# Fitting a minibinder to a DUF6197 family protein

The target is a DUF6197 family protein from Nonomuraea, possibly a single domain of it. Every structure and outcome here is a computational prediction, and none comes from an experiment.

Target sequence: MATLDTAEIRRKTAELLRQRGWIRDDYLADSGTPTEGKLCMVEAIGQAAGLPPLSLVNGSRRVAMQNDPALHEQYQAVINTVIELATALGQPKTSIQTPMDWLLDWNDDTARTVDEVLAALEGQAV

Starting design: PDEDFEILFFKADDDGNALFIVRVGDEEFTIYFEYDKDEDEVLIEIYDENGNIVSFFVIDIPLEDQ

In silico complex, binder last:
């Protein structure tokens, strides 16, 4: 596992969601620690890729990841994974939202069960 | 005739967000403008046609009405 590919990140994300639980309308549940609470699909992708918890919650932190030589590759792998998933789930090429914001909205407003999120991550039709 | 730059698609919303899809030579780029109302800033994200991040930065919006 020297390279961060999207398939491996997607498998790890599914494992995180199965172990910790899935949440809507928040990145991470308030459970006292960032490694034990429920997480949304996007936060799980970030943690599966090796980013610190809550690295994706705003533009400032995303710019910091892009510019940090220690985290830049993990951040690009997260972006590639998010684009792949949003495309597969039907994001139009002409959507005004970034792939990350579109996928967040899908997690919060369209997905109804964790099984739908897991199916998307594992390449199954949803 | 082409000047090496062409806007293939443009869309904007009422919240100050915009999307451009452009061609520069043989390459296509997607450019997102994301307005942060609370900070009066625009986050700009540029992706190549393979999804790689080309550029990612923030610019401040000048306040003219105050």
């Amino acid at each position: 596992m020297a390279t961060l590919d999207t398939a491996e990140i997607r498998r790890k994300t599914a494992e995180l969601l199965r172990q910790r639980g899935w949440i809507r309308d928040d990145y991470l549940a308030d459970s006292g620690t960032p490694t034990e609470g429920k997480l949304c699909m996007v936060e799980a992708i970030g943690q599966a890729a090796g980013l610190p918890p809550l690295s994706l919650v705003n533009g400032s932190r995303r710019v910091a990841m892009q510019n940090d030589p220690a985290l830049h590759e993990q951040y690009q792998a997260v972006i590639n994974t998010v684009i792949e998933l949003a495309t597969a789930l039907g994001q139009p090429k002409t959507s005004i939202q970034t792939p990350m914001d579109w996928l967040l909205d899908w997690n919060d407003d369209t997905a109804r069960t964790v099984d739908e999120v897991l199916a998307a991550l594992e390449g199954q039709a949803v | 005739p082409d000047e090496d730059f062409e806007i293939l698609f443009f869309k904007a919303d009422d919240d100050g967000n915009a999307l451009f899809i452009v061609r520069v030579g043989d390459e296509e780029f997607t450019i997102y403008f994301e307005y942060d109302k609370d900070e009066d800033e625009v986050l700009i994200e540029i992706y190549d046609e393979n999804g790689n991040i080309v550029s990612f930065f923030v610019i401040d919006i000048p306040l003219e009405d105050q």

The 66-residue binder lays its β-strands across two target regions. Binder F9, D13, N17, L19, I21 and Y32 gather around the target loop running from K93 to T98, and binder E28 forms a salt bridge with target K93. Binder Y47, I53 and F56 rest against target helices bearing R62, V63, Q66, Y75, Q76, I79 and I83. This design is the first running best, from which mutants are made and against which they are compared.

## Mutant 1

A18R/Y32M changes a strand 2 alanine that grazes target I96 and a strand 3 tyrosine that covers target I96, Q97, T98 and P99. Predicted affinity is lower, and no reliable binding arrangement emerges. Flexible methionine may replace the flat ring poorly, though the arginine could also contribute.

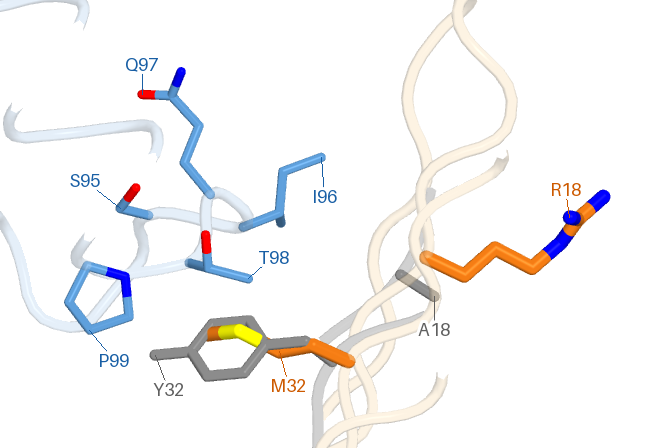
Y32M and A18R near target S95 to P99, with old side chains gray, new ones orange and target residues blue. Here and below, any dashes link polar atoms that lie close in one sampled model; some don't hold up in repeat predictions, and the text doesn't count them.

## Mutant 2

A18L/L19Y/Y32F alters the same two positions plus L19, which lies against target T94 and I96. The mutant underperforms in silico, and its placement is uncertain. Since Y32F removes only a hydroxyl, the added bulk on strand 2 is the likelier cause.

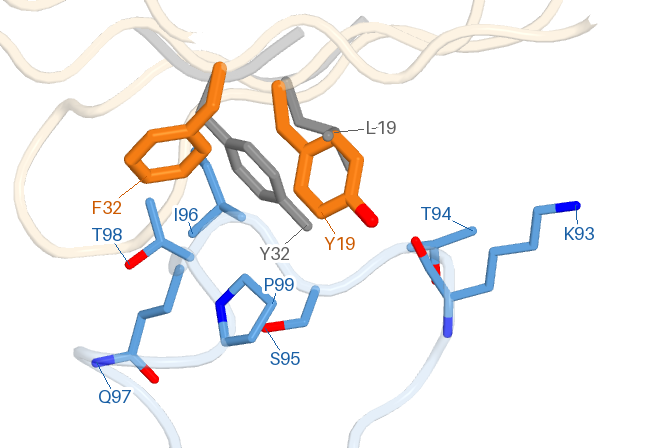
Y32F and L19Y, laid onto the starting pose, beside target K93 to P99.

## Mutant 3

In F9H/E45F/F56Y, the original F9 touches target T94, E45 brushes target T98, and F56 meets target R62, V63, Q66 and Y75. Predicted affinity decreases. With no dependable pose, the cause could be either ring becoming more polar or the new bulk at 45.

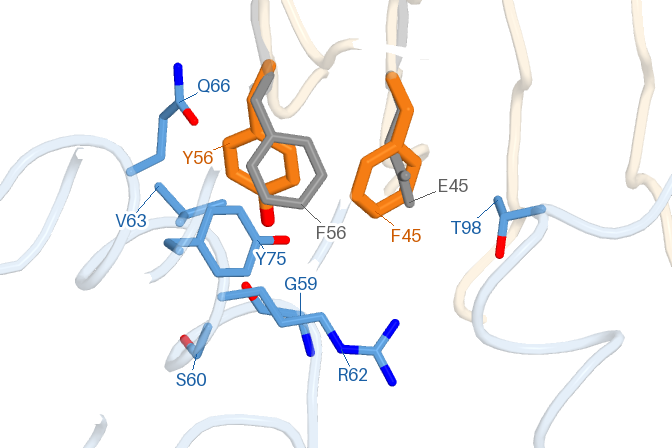
F56Y and E45F, laid onto the starting pose, near target R62, V63, Q66, Y75 and T98.

## Mutant 4

I21V/Y32F/E34K/F56L changes Y32 and F56 at their broad contacts, I21 beside target K93, and E34, which touches target T98 near the like-charged target D101. The set is predicted to be tolerated, with no clear gain, and is not kept.

F32 and L56 preserve their predecessors' contacts, suggesting that neither the hydroxyl at 32 nor the ring at 56 is essential. V21 loses contact. K34 forms a salt bridge with target D101 but approaches positive target R62, so gains and losses may cancel.

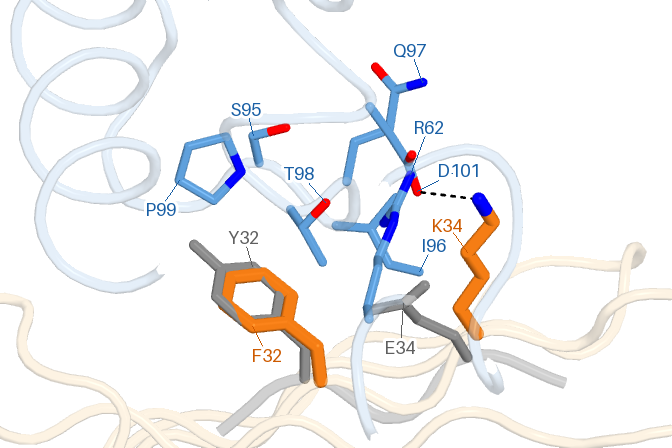
Y32F and E34K with target R62, S95 to P99 and D101.

## Mutant 5

L19Y/Y32T replaces two residues that share target I96. The pair is predicted to be damaging, and the binder finds no convincing position. Tyrosine may crowd the loop, while threonine is probably too short to cover the stretch that Y32 spans.

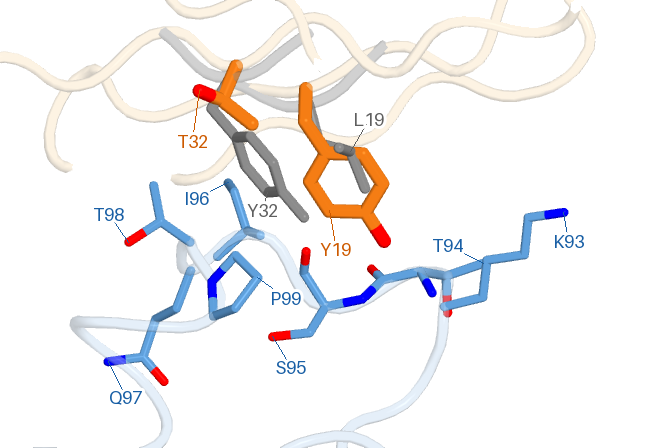
L19Y and Y32T, laid onto the starting pose, against target K93 to P99.

## Mutant 6

F9H/N52K/F56Y changes the rings at target T94 and the helices, along with loop residue N52, which skims target Q76 and N80. Predicted affinity is lower, without a trustworthy pose. Sharing F9H/F56Y with mutant 3 casts suspicion on that pair but does not separate its members.

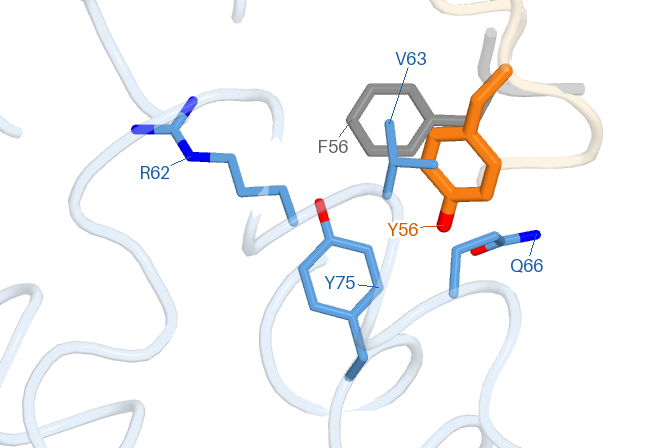
F56Y, laid onto the starting pose, among target R62, V63, Q66 and Y75.

## Mutant 7

D13Q/E28R/Y32H/N52L affects D13 at target I96, E28 at target K93, Y32 along the target loop and N52 at the interface edge. This combination underperforms in silico and has no well-defined pose. Arginine would turn attraction to target K93 into repulsion, and histidine offers a smaller, more polar ring, so either could matter.

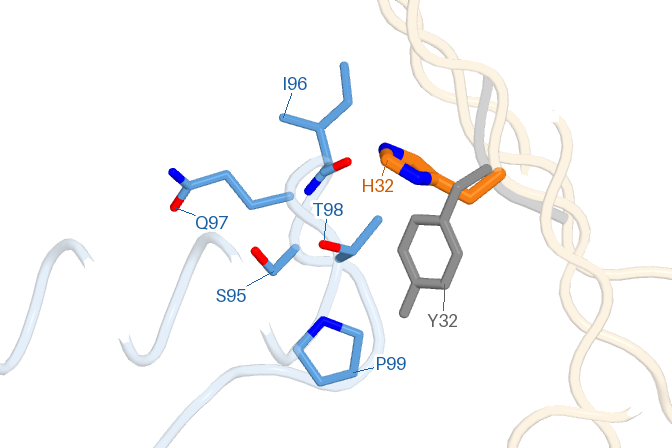
Y32H, laid onto the starting pose, beside target S95 to P99.

## Mutant 8

I7V/I53L pairs a strand 1 position lacking steady contact with loop residue I53, which nestles among target Q66, Y75, Q76 and I79. Predicted affinity is essentially unchanged, and the starting design stays. L53 keeps most of those contacts and the backbone hydrogen bond to target Q76, as might be expected of an equally sized hydrophobic residue.

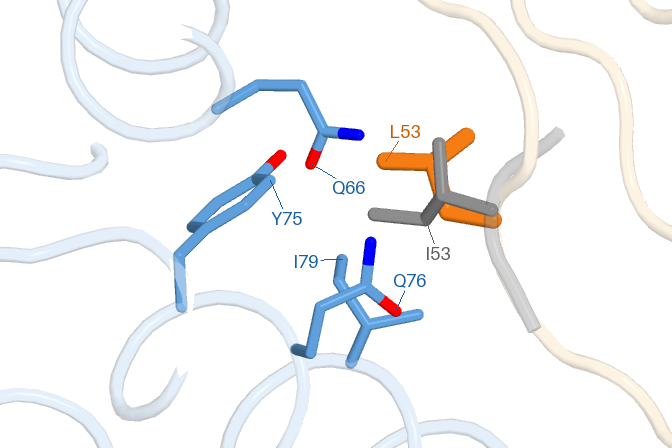
I53L with target Q66, Y75, Q76 and I79.

## Mutant 9

E34V/L43Y/E45F/I53L changes E34 and E45 near target T98, L43 at the fringe of target G59 and V63, and I53 on the helices. Predicted affinity decreases, and the docking becomes uncertain. I53L was tolerated before, which points toward the two lost acids or the two added rings.

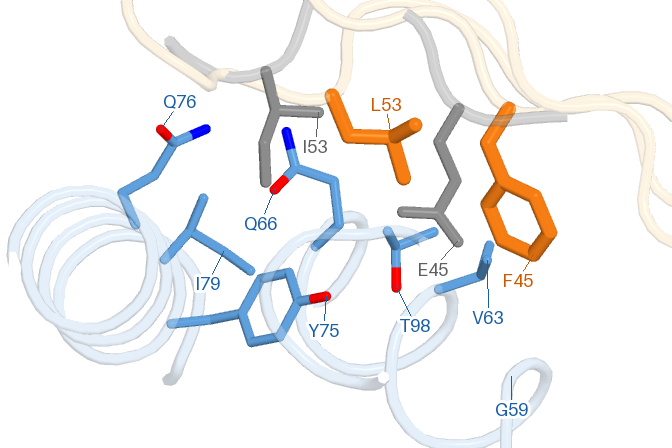
I53L and E45F near target G59, V63, Q66, Y75, Q76, I79 and T98.

## Mutant 10

I53L/F56D changes two residues that both touch target Q66 and Y75, with F56 also reaching target R62 and V63. Predicted affinity is much higher, and both mutations enter the running best.

L53 lies against target Y75 and I79, and D56 against target V63 and Q66. Binder E34 and E41 gain hydrogen bonds to target T98 and S60, and binder L43 settles onto target G59. Given mutant 8, F56D probably drives the gain. A small polar residue may let the sheet seat differently, although the contacts do not fully explain so large an effect.

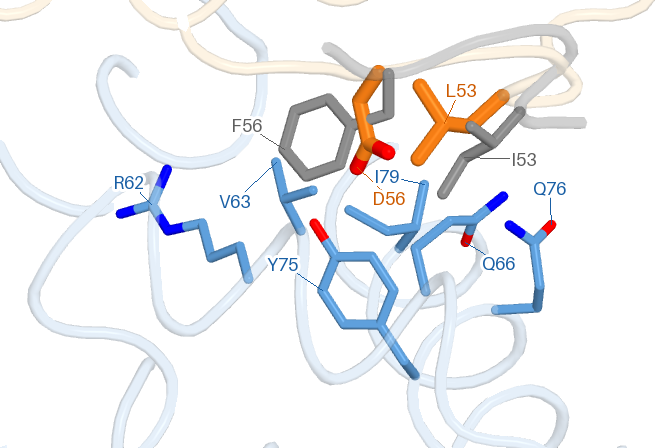
F56D and I53L with target R62, V63, Q66, Y75, Q76 and I79.

## Mutant 11

A18V/E28R/Y32K/N52T changes Y32 on the target loop, A18 and N52, which graze target I96 and N80, and E28, now without steady contact. Predicted affinity is far lower.

K32 hydrogen-bonds to the backbone of target S95 and Q97 and still touches T98, but no longer covers I96 or P99. The other new residues make no lasting contact. Polar bonds seem a poor exchange for the ring's broad surface.

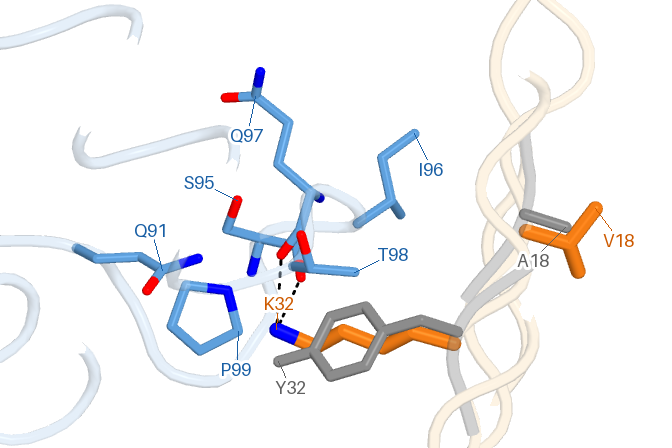
Y32K and A18V near target Q91 and S95 to P99.

## Mutant 12

F9N/L19T/E45Y replaces the hydrophobic pair at target T94 and I96, plus E45, which lightly touches target R62, Y75 and T98. The set is predicted to be severely damaging, and no credible pose remains. Smaller polar residues probably strip nonpolar cover from the loop, though Y45 may share the blame.

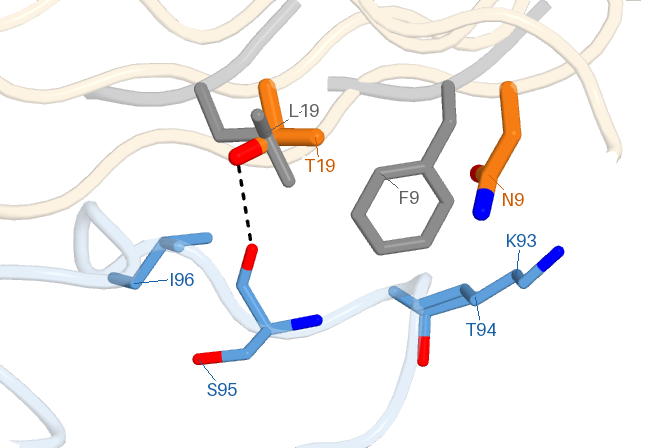
L19T and F9N beside target K93 to I96.

## Mutant 13

E45I/L53Y changes the lightly engaged E45 and the leucine resting on target Y75 and I79. It underperforms greatly in silico, with no settled placement. Tyrosine may be too large for a site that accepts isoleucine and leucine, but removing the glutamate could also be costly.

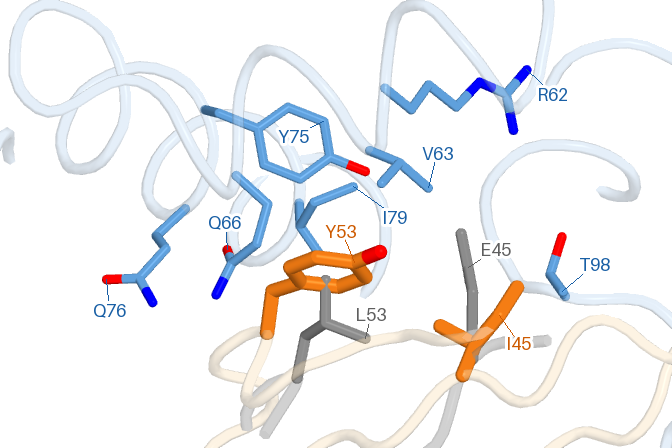
L53Y and E45I near target R62, V63, Q66, Y75, Q76, I79 and T98.

## Mutant 14

A12S/A18R/Y47I alters two alanines that skim target I96 and a strand 4 tyrosine lying on target I83 and P99. Predicted affinity increases, and all three mutations carry forward.

I47 keeps the tyrosine's partners, while S12 and R18 remain peripheral. Binder K11 gains a hydrogen bond to the target T94 backbone and binder N52 meets target N80, though D56 loses its packing. Compact isoleucine may suit this nonpolar patch, but no mutation is isolated. The presence of R18 here also makes Y32M the stronger suspect in mutant 1.

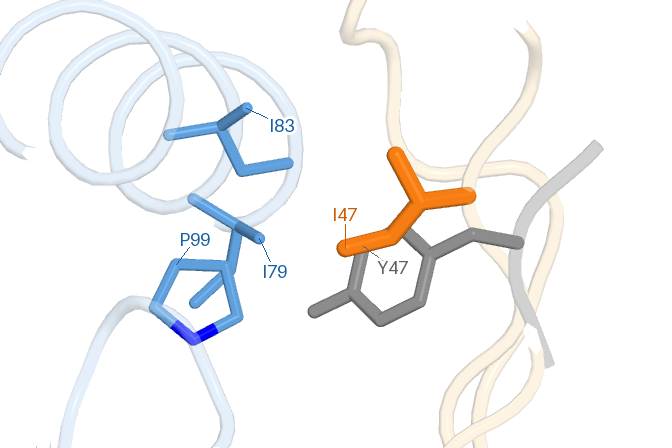
Y47I with target I79, I83 and P99.

## Mutant 15

F9K/R18Q/L19K/E45L changes F9 and L19 at target T94, R18 near target I96, and E45, now brushing target Y75, I79, T98 and P99. Predicted affinity decreases sharply.

K9 loses contact, Q18 stays marginal and L45 touches target T98. K19 still meets target I96 and hydrogen-bonds to the backbone of target K93 and S95. As in mutant 11, such bonds apparently cannot repay lost hydrophobic packing.

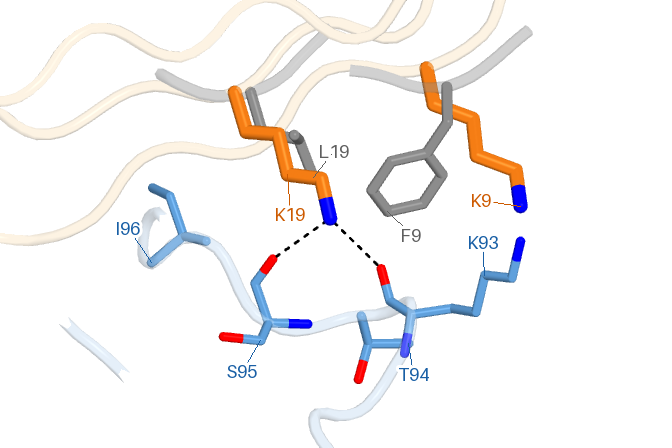
L19K and F9K beside target K93 to I96.

## Mutant 16

R18A/T30D/L43F involves R18 at the edge of target I96, T30 with no steady contact, and L43 on target G59. The mutant underperforms in silico.

F43 extends to target R62 and V63, but binder K11 and E34 lose their hydrogen bonds to the target loop, and N17 leaves target I96. A18 and D30 barely engage the target, so any harm they do is probably indirect.

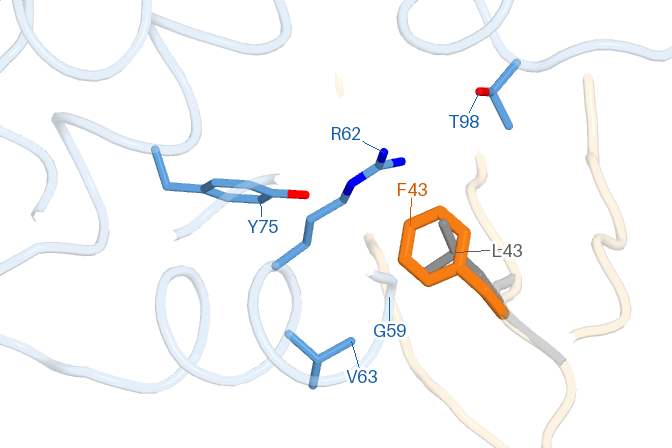
L43F with target G59, R62, V63, Y75 and T98.

## Mutant 17

S12W/D13V/Y32R/E34N changes S12 and D13 near target I96, Y32 along the loop, and E34, which hydrogen-bonds to target T98. Predicted affinity is much lower, and the pose cannot be trusted. Losing the ring at 32 fits earlier results, though bulky W12 or the other changes could contribute.

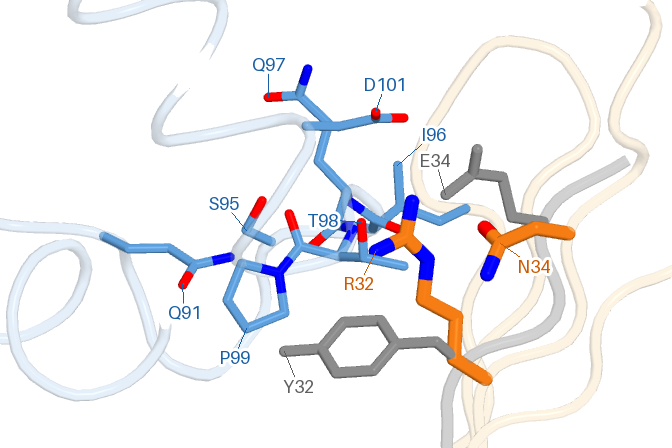
Y32R and E34N, laid onto the running best's pose, near target Q91, S95 to P99 and D101.

## Mutant 18

L43F/E45F changes strand 4 where L43 meets target G59 and E45 grazes target Y75, I79, T98 and P99. The pair is predicted to be damaging.

F45 rests on target I79 and P99, while F43 reaches only G59. Binder E34 lets go of target T98, and binder E41 loses its hydrogen bond to target S60. Two neighboring rings may keep the sheet from seating well.

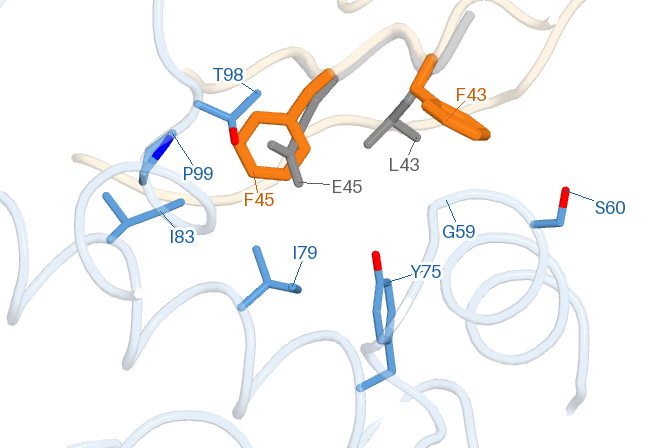
E45F and L43F with target G59, S60, Y75, I79, I83, T98 and P99.

## Mutant 19

P1S/Y32F/L43F/I59T combines two binder positions lacking steady contact with Y32 on the target loop and L43 on target G59. It outperforms the running best in silico, and all four mutations are kept.

F32 retains the tyrosine's contacts, F43 spreads over target G59, R62 and V63, and the backbone of binder D56 hydrogen-bonds to target Q66. S1 and T59 stay clear of the target. The wider packing may outweigh the hydrogen bonds that E34 and E41 lose, but L43F also appears in mutants 16 and 18, so any benefit depends on context.

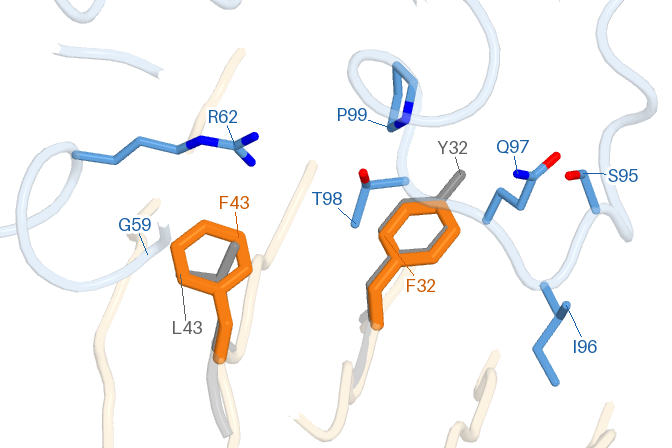
Y32F and L43F with target G59, R62 and S95 to P99.

## What the target wants

Mutant 19 is the overall best, with a confidently modelled interface and a predicted affinity far above that of the start. It carries P1S/A12S/A18R/Y32F/L43F/Y47I/I53L/F56D/I59T.

Final design: SDEDFEILFFKSDDDGNRLFIVRVGDEEFTIFFEYDKDEDEVFIEIIDENGNLVSDFVTDIPLEDQ

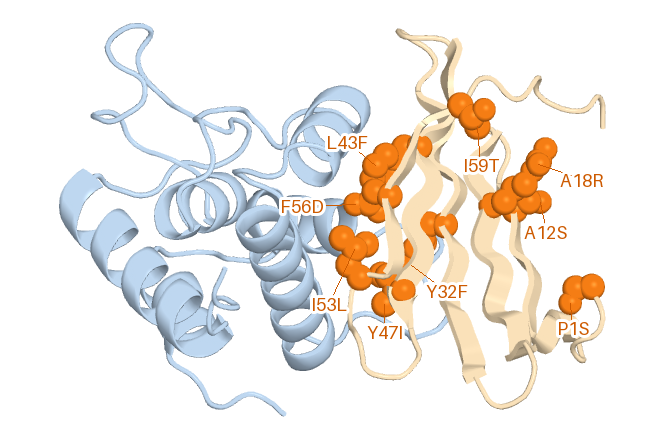
The final complex, with the target pale blue, the binder pale orange and side chains that differ from the start as orange spheres.

The predictions favor nonpolar cover for the target loop: binder F9 and L19 at target T94 and I96, and phenylalanine or tyrosine at 32 across target I96 to P99. On the helices they favor a medium aliphatic residue at 53 against target Y75 and I79, with isoleucine at 47 against target I83 and P99. Phenylalanine at 43 can cover target G59, R62 and V63 in a suitable background. Position 56 fares best with aspartate, which in the final model hydrogen-bonds to target Y75 and, through its backbone, to target Q66.

The predictions argue against polar replacements at 9 or 19, losing the six-membered ring at 32, tyrosine at 19 or 53, and trading E45 for hydrophobic or aromatic residues. Because every mutation was tested alongside others, these preferences are inferences from combined changes.